A leucine on a short helix of the target, a GYD domain-containing protein from Actinomycetes, sat where all three CDR loops of the starting nanobody met.

Target sequence: MYISIVLWNLKDSEATVESLREYLRDYAVDAFSTLKGMRMKTWFADSEKGYWGAVYLWDGVNMENPLSVSRAIELIGYPPTTTSVFAVEAIAEGVSVIESFAGVGRAFEEASATDPVGESA

Starting nanobody sequence: EVQLVESGGGLVQPGGSLRLSCAASGFTFSDYWMSWVRQAPGKGLEWIGRISDDGKAYYNPSLKSLVTISRDNSKNTLYLQMNSLRAEDTATYYCARLDWMVEGLDYWGQGTTVTVSS

Backbone model:
């Protein structure tokens, strides 16, 4: 098994952590959920410093190429600024109160609505 | 040893067209996705697009009407066709190989310079 880590510094991009939340919510989480040989992908960010990235956990065999699914390079306008691959030495599965990770993360939080409720009526 | 060698750069007038080539060696070219990147003088890198091992191309949206990426796996060669060139397309153009595990560029060519000037 392997981990890969990809990180973008967004300083030279028109994309922001906020704009990339649409990509995650509307496309990427779904598209990567069927990628073969990938056990889990976690996206992370720092909105104030302008960092955005992900960690993959790979089986190490029968792996599907994530480039067929990812659109991040096009949205950001350049490849990851930092990349790393590591062999997995061990995994601990902890005890969590979260039963499912579906819909978890900042990309699935709505901004506060300021529009009047009566618009729909 | 992985080697990527770009060629076909030079001086071209505005409105002109140019085709760049990238000769690949030292790896199984047909197994890898490839990319074109450019850097204008005094500016950061700009990603042009990528092409899958079987020839499907994906482009920077701001450039997709101006460029076409193709490959010939029998010749181990990557191509960039550029049309309707403008002064702002003056840059060094790099061929690069994509590392599928990290979605990053692991090997780069030396670049070929394109100058668009009247």
């Amino acid at each position: 098994m392997y981990i890969s880590i990809v990180l973008w510094n967004l300083k030279d991009s028109e994309a922001t952590v906020e704009s990339l939340r649409e990509y995650l919510r509307d496309y990427a989480v779904d598209a990567f959920s069927t990628l073969k040989g990938m056990r889990m992908k976690t996206w992370f960010a720092d909105s104030e410093k302008g960092y955005w990235g992900a960690v993959y956990l790979w089986d190490g065999v029968n792996m599907e190429n994530p480039l067929s699914v990812s659109r991040a390079i096009e949205l950001i306008g350049y490849p990851p600024t930092t990349t790393s691959v590591f062999a997995v030495e061990a995994i601990a599965e902890g005890v969590s109160v979260i039963e499912s990770f579906a819909g978890v993360g900042r990309a699935f939080e709505e901004a506060s609505a300021t529009d009047p409720v009566g618009e729909s009526a | 040893e992985v080697q990527l060698v770009e060629s076909g750069g030079g001086l071209v007038q505005p409105g002109g067209s140019l085709r760049l080539s990238c000769a690949a060696s030292g790896f199984t070219f047909s197994d890898y996705w490839m990319s074109w990147v450019r850097q204008a003088p005094g500016k950061g890198l700009e990603w042009i697009g990528r092409i899958s091992d079987d020839g499907k191309a994906y482009y920077n949206p701001s450039l997709k009407s101006l460029v076409t990426i193709s490959r010939d796996n029998s010749k181990n060669t990557l191509y960039l066709q550029m049309n309707s060139l403008r002064a702002e397309d003056t840059a060094t153009y790099y061929c690069a190989r994509l590392d599928w595990m990290v979605e990053g560029l692991d090997y780069w060519g030396q670049g070929t310079t394109v100058t668009v000037s009247s």

Residues are numbered sequentially along each chain, not by an antibody scheme. Nothing was measured in a lab: every structure and every effect was computed.

That leucine, target Leu67, was contacted by binder Trp33, Arg50, Leu98 and Glu103. Framework Trp47 of the binder lay against target Ile73, Glu74, Tyr78 and Pro79, while CDR3 reached the target's strands. Each variant was made from the working design, meaning the best one up to that point.

## Variant 1: M101H/V102T

In the binder's CDR3, Met101 rested against target Tyr2, Trp58 and Val85, and Val102 against target Thr83. The M101H/V102T variant was predicted to bind about as strongly as the starting design and was not kept. His101 retained a backbone hydrogen bond to target Ser4 but lost the methionine's packing. Thr102 still met Thr83, and binder Glu103 gained contact with target Pro80. The substitutions may have been individually neutral or may have offset each other.

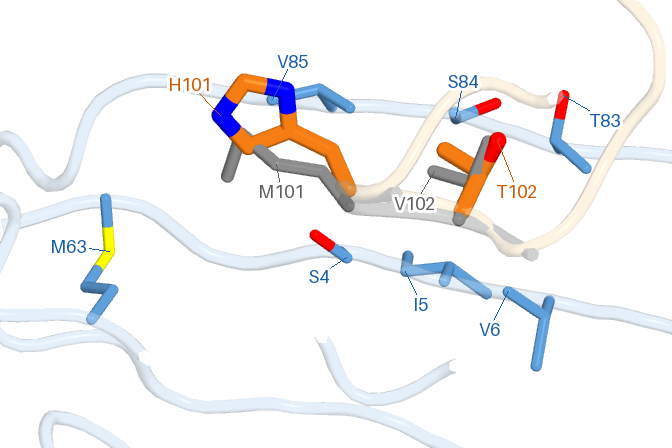
M101H/V102T near target Ser4, Thr83 and Val85, with old side chains in gray, new ones in orange and target residues in blue. Here and below, any dashes link polar atoms that lie close in one sampled model; the text follows the consensus of the predictions, so the two can differ.

## Variant 2: Y59K

Binder Tyr59, in CDR2, only grazed target Glu74. With Y59K, predicted binding was flat, and tyrosine stayed. The lysine also just brushed Glu74, so the opposite charges apparently formed no useful pair.

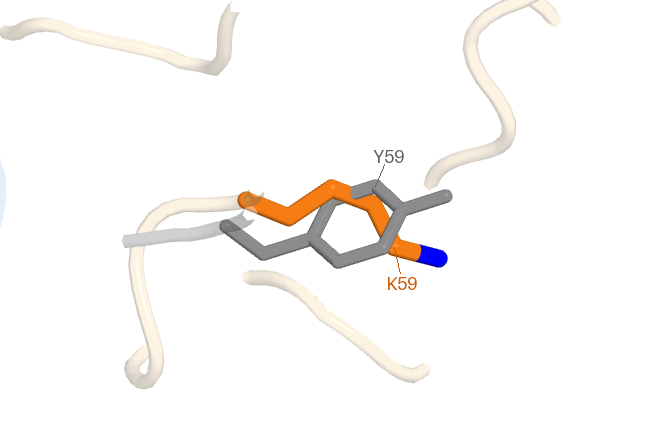
Y59K, with no target residue near enough to be drawn.

## Variant 3: W33H

Trp33, in the binder's CDR1, lay against target Leu67 and Ser68. The binder bearing W33H outperformed the working design in the prediction and replaced it. His33 kept only the Leu67 contact, but binder Tyr58 now hydrogen-bonded to target Arg71 and packed against target Glu74. The smaller ring may have let CDR2 settle closer. This apparently outweighed two costs: binder Lys56 approached the like-charged Arg71, and binder Glu103 lost its hydrogen bond to target Ser70.

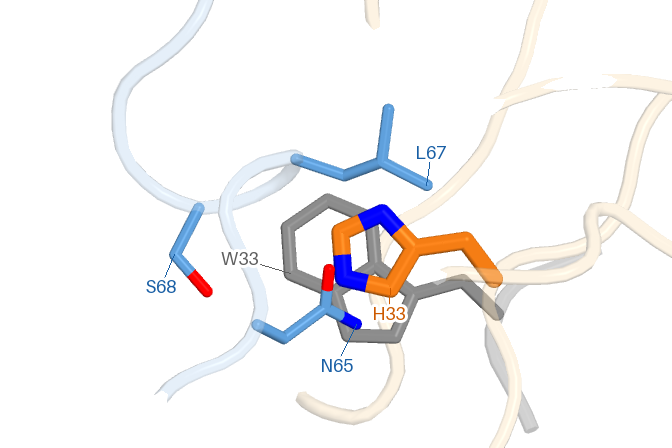
W33H beside target Asn65, Leu67 and Ser68.

## Variant 4: R50S

Binder Arg50, in CDR2, hydrogen-bonded to the backbone of target Leu67 and Ser70 and formed a salt bridge with target Glu74, though it sat near the target's positive Arg71. The modelled R50S variant looked like a far worse binder than the working design. It could not be placed on the target with confidence. Serine is short and uncharged, and losing those polar links probably cost much more than easing the repulsion returned.

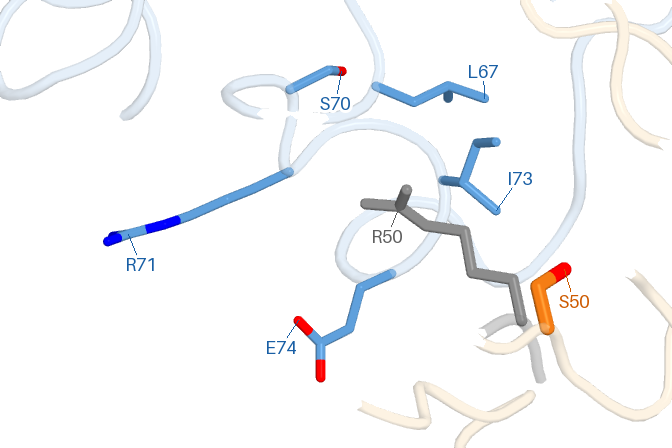
R50S among target Leu67, Ser70, Arg71 and Glu74.

## Variant 5: L98E/W100F

In CDR3, binder Leu98 touched target Leu67, while Trp100 spread over target Trp58, Met63, Asn65 and Pro66. With L98E/W100F, predicted affinity worsened sharply, and no reliable binding arrangement emerged. A carboxylate beside a leucine is likely to be costly, and phenylalanine covers less surface than tryptophan, but the two effects could not be separated.

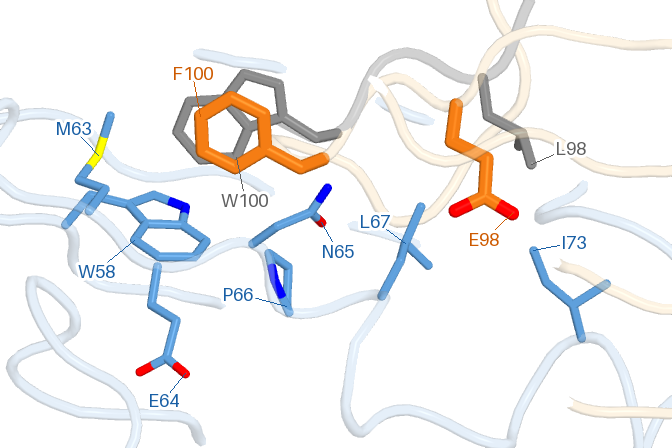
L98E/W100F near target Trp58, Met63, Asn65, Pro66 and Leu67.

## Variant 6: Y59S

Y59S removed the binder ring that skimmed target Glu74. This variant was predicted to bind less strongly than the working design. Ser59 made no lasting target contact. Binder Arg50 gained packing against Glu74, while binder Glu103 lost a contact with target Val6. The effect may have been indirect, through the positioning of neighbouring loops.

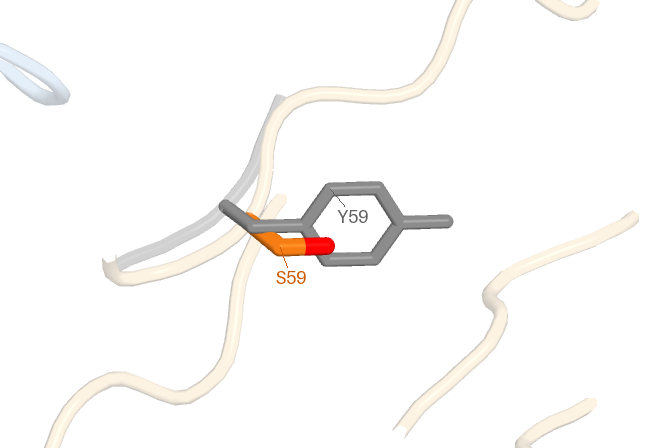
Y59S, with no target residue close enough to show.

## Variant 7: H33W/V102I

Binder His33 contacted target Leu67, and binder Val102 contacted target Thr83. For H33W/V102I, predicted binding was down. The restored tryptophan reached target Asn65, Leu67 and Ser68, and Ile102 stayed on Thr83, so touching more residues did not make a better design. Variant 3 suggested that the tryptophan was at least partly responsible, leaving the isoleucine's share unknown.

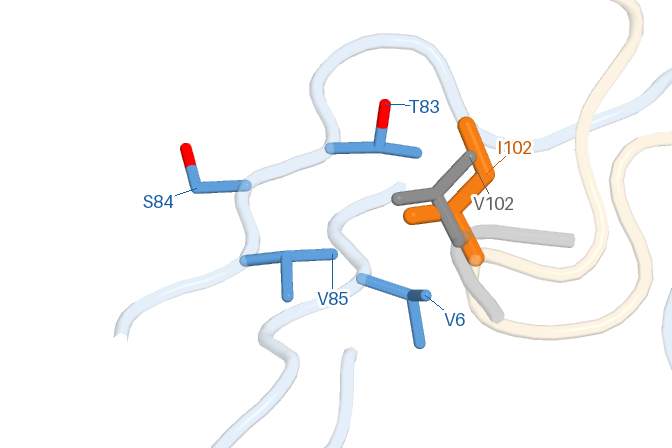
V102I near target Val6, Thr83, Ser84 and Val85.

## Variant 8: Y59F/L105G

Binder Tyr59 lay at the fringe of target Glu74, and Leu105, in CDR3, leaned on target Pro79. The binder bearing Y59F/L105G was predicted to underperform the working design. Phe59 remained peripheral, Gly105 made no stable contact, and binder Glu103 lost its packing against target Val6, Tyr56 and Pro66. A flexible glycine may have loosened CDR3, although Y59F could also have contributed.

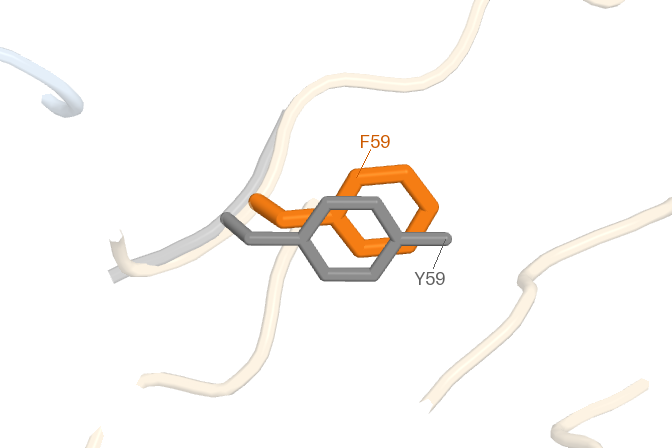
Y59F, with no target residue within drawing distance.

## Variant 9: H33Y

H33Y enlarged the binder ring that sat on target Leu67. In the model, this variant looked like a worse binder than the working design. Tyr33 packed against target Asn65 and Leu67 and hydrogen-bonded to the backbone of target Ser68. However, binder Tyr58 lost its hydrogen bond to target Arg71, and binder Glu103 its packing against target Val6 and Tyr56. As with tryptophan, a larger ring seemed to gain local contacts at the expense of the wider fit.

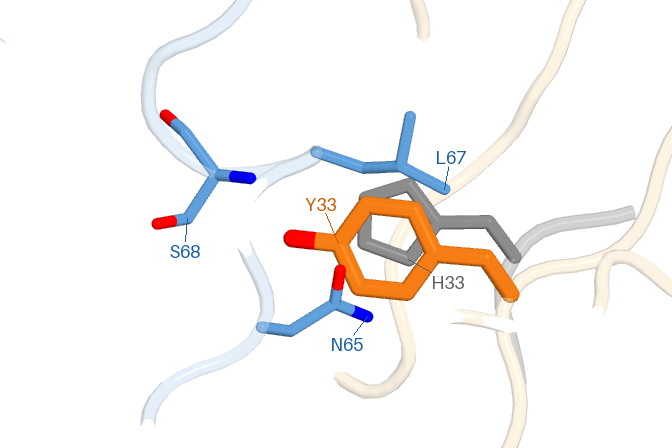
H33Y beside target Asn65, Leu67 and Ser68.

## Variant 10: Y59I

Y59I put a branched side chain in place of binder Tyr59, which hardly reached target Glu74. Computed affinity worsened. Ile59 held no consistent target contact, and binder Glu103 again slipped off target Val6. Since lysine had been tolerated while serine and isoleucine were not, side-chain length may have mattered, though the direct contacts explained little.

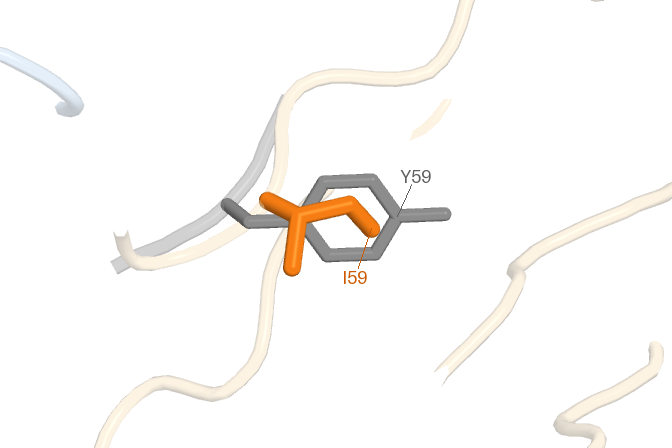
Y59I, with no target residue near enough to appear.

## Variant 11: H33Y/W100L

Binder His33 met target Leu67, and binder Trp100 covered target Trp58, Met63, Asn65 and Pro66. The H33Y/W100L variant was expected to bind far less strongly, and its position on the target was uncertain. H33Y alone had produced a smaller setback, which suggested that trading the broad indole for leucine added to the damage.

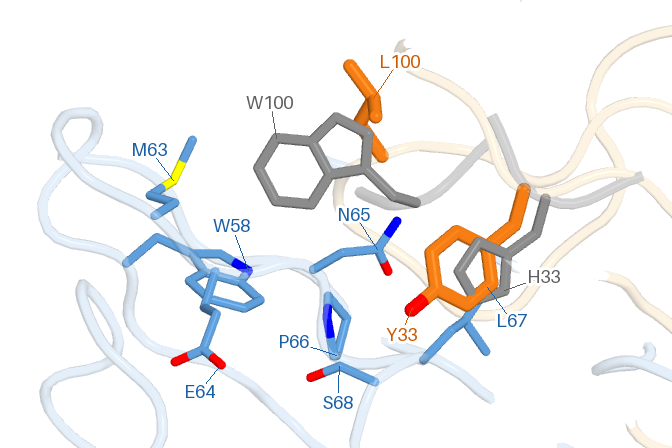
H33Y/W100L near target Trp58, Met63, Asn65, Pro66 and Leu67.

## Variant 12: L105M

Binder Leu105 rested on target Pro79. For L105M, expected binding was down. Methionine still touched the proline, but binder Glu103 lost contact with target Val6. The branched leucine may have braced CDR3 better than a flexible chain of similar size.

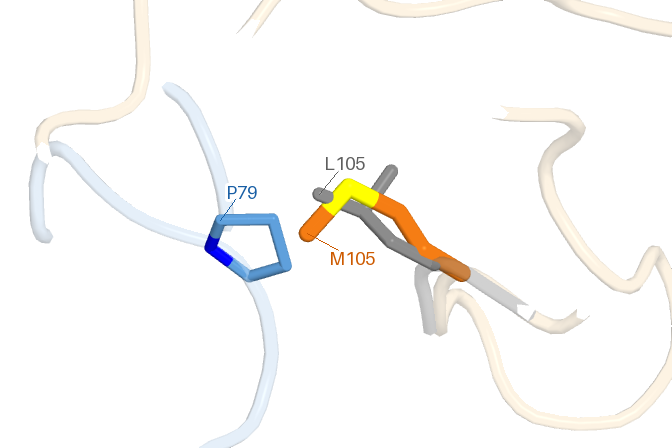
L105M beside target Pro79.

## Variant 13: V102T

Binder Val102 sat against Thr83 on a target strand. The modelled V102T variant looked like a better binder and became the working design, carrying W33H with it. Thr102 kept the same partner, so the contacts did not explain the gain. Threonine has valine's shape with a hydroxyl, which may suit a polar neighbour. In variant 1, M101H or the presence of Trp33 could have masked this benefit.

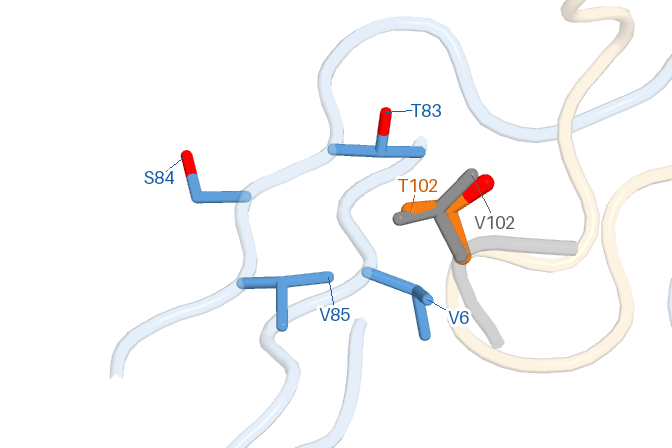
V102T near target Val6, Thr83, Ser84 and Val85.

## Variant 14: L98V

L98V shortened binder Leu98, which packed against target Leu67. Predicted affinity worsened greatly. Val98 still touched Leu67, while binder Glu103 regained its hydrogen bond to target Ser70 but lost packing against target Tyr56 and Pro66. A shorter side chain that branches near the backbone may have shifted CDR3.

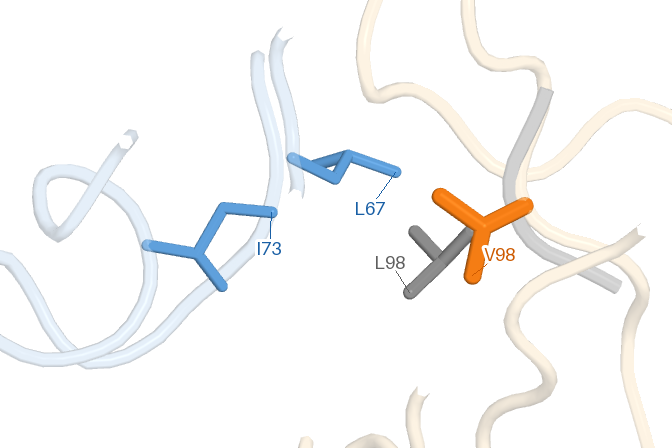
L98V beside target Leu67 and Ile73.

## Variant 15: Y58H/M101Q

Binder Tyr58 hydrogen-bonded to target Arg71 and packed against both it and Glu74, while binder Met101 lay on target Tyr2, Trp58 and Val85. The binder bearing Y58H/M101Q fell far short of the working design in the prediction. His58 kept only Glu74, and Gln101 only the backbone bond to target Ser4. Losing either the arginine contact or the hydrophobic packing could have been responsible, though variant 1 had lost the same packing without a net penalty.

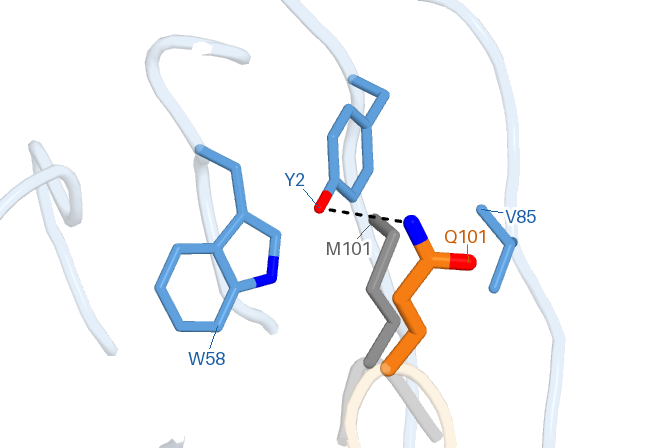
M101Q near target Tyr2, Trp58 and Val85.

## Variant 16: L98M/E103T

Binder Leu98 touched target Leu67. Binder Glu103 hydrogen-bonded to target Tyr56 and packed against it, Pro66, Leu67 and Pro80. The L98M/E103T variant was predicted to bind more strongly and became the working design. Met98 stayed on Leu67, Thr103 kept Pro66 and Leu67, and the binder's framework Asn60 gained a hydrogen bond to the backbone of target Gly77. Removing a charge from largely nonpolar surroundings may have helped, as may methionine's reach, but neither substitution was tested alone.

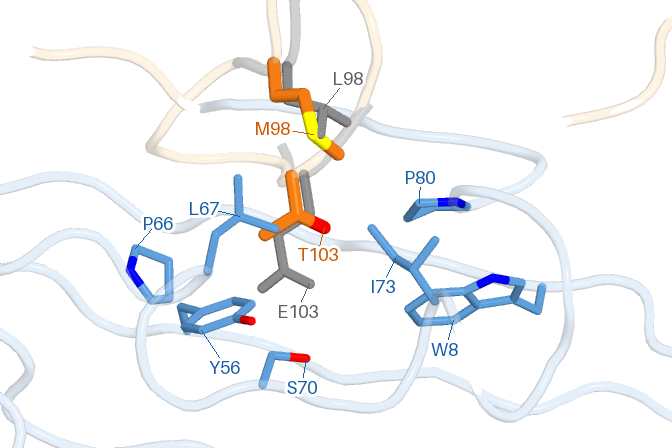
L98M/E103T among target Tyr56, Pro66, Leu67, Ile73 and Pro80.

## The resulting design and what the target wants

The best design overall was variant 16, which carried W33H/L98M/V102T/E103T. It was predicted to bind far better than the starting nanobody, with a confidently modelled interface.

Final sequence: EVQLVESGGGLVQPGGSLRLSCAASGFTFSDYHMSWVRQAPGKGLEWIGRISDDGKAYYNPSLKSLVTISRDNSKNTLYLQMNSLRAEDTATYYCARMDWMTTGLDYWGQGTTVTVSS

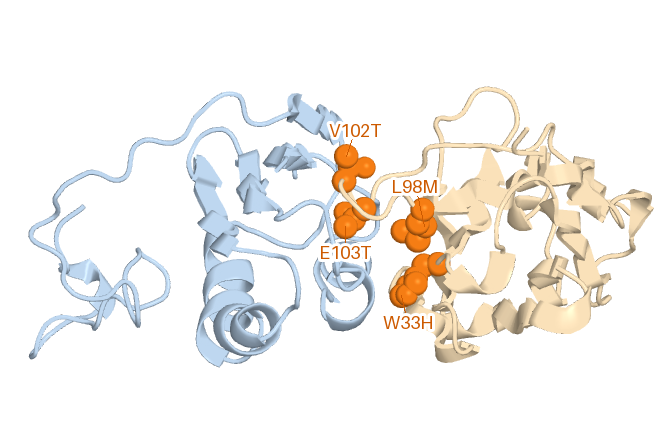
The whole final complex, with the target in pale blue, the binder in pale orange and side chains that differ from the start as orange spheres.

Around target Leu67, the predictions favored a compact histidine at binder position 33, along with methionine at 98 paired with threonine at 103. Along the target's stretch from Leu67 to Glu74, they favored binder Arg50 for its backbone hydrogen bonds and salt bridge, with binder Tyr58 probably helping at target Arg71.

In the binder's CDR3, the preferred design had the broad Trp100 over the target loop at Asn65, Met101 on the hydrophobic patch of the strands, threonine at 102 against target Thr83, and leucine at 105 on target Pro79. Binder Trp47 also made extensive contact but was never varied.

The predictions argued against larger rings at binder position 33, serine at 50, serine or isoleucine at 59, valine at 98 and methionine at 105. A charge at 98, smaller side chains at 100, glycine at 105 and the Y58H/M101Q combination also looked worth avoiding, although that evidence came only from paired substitutions.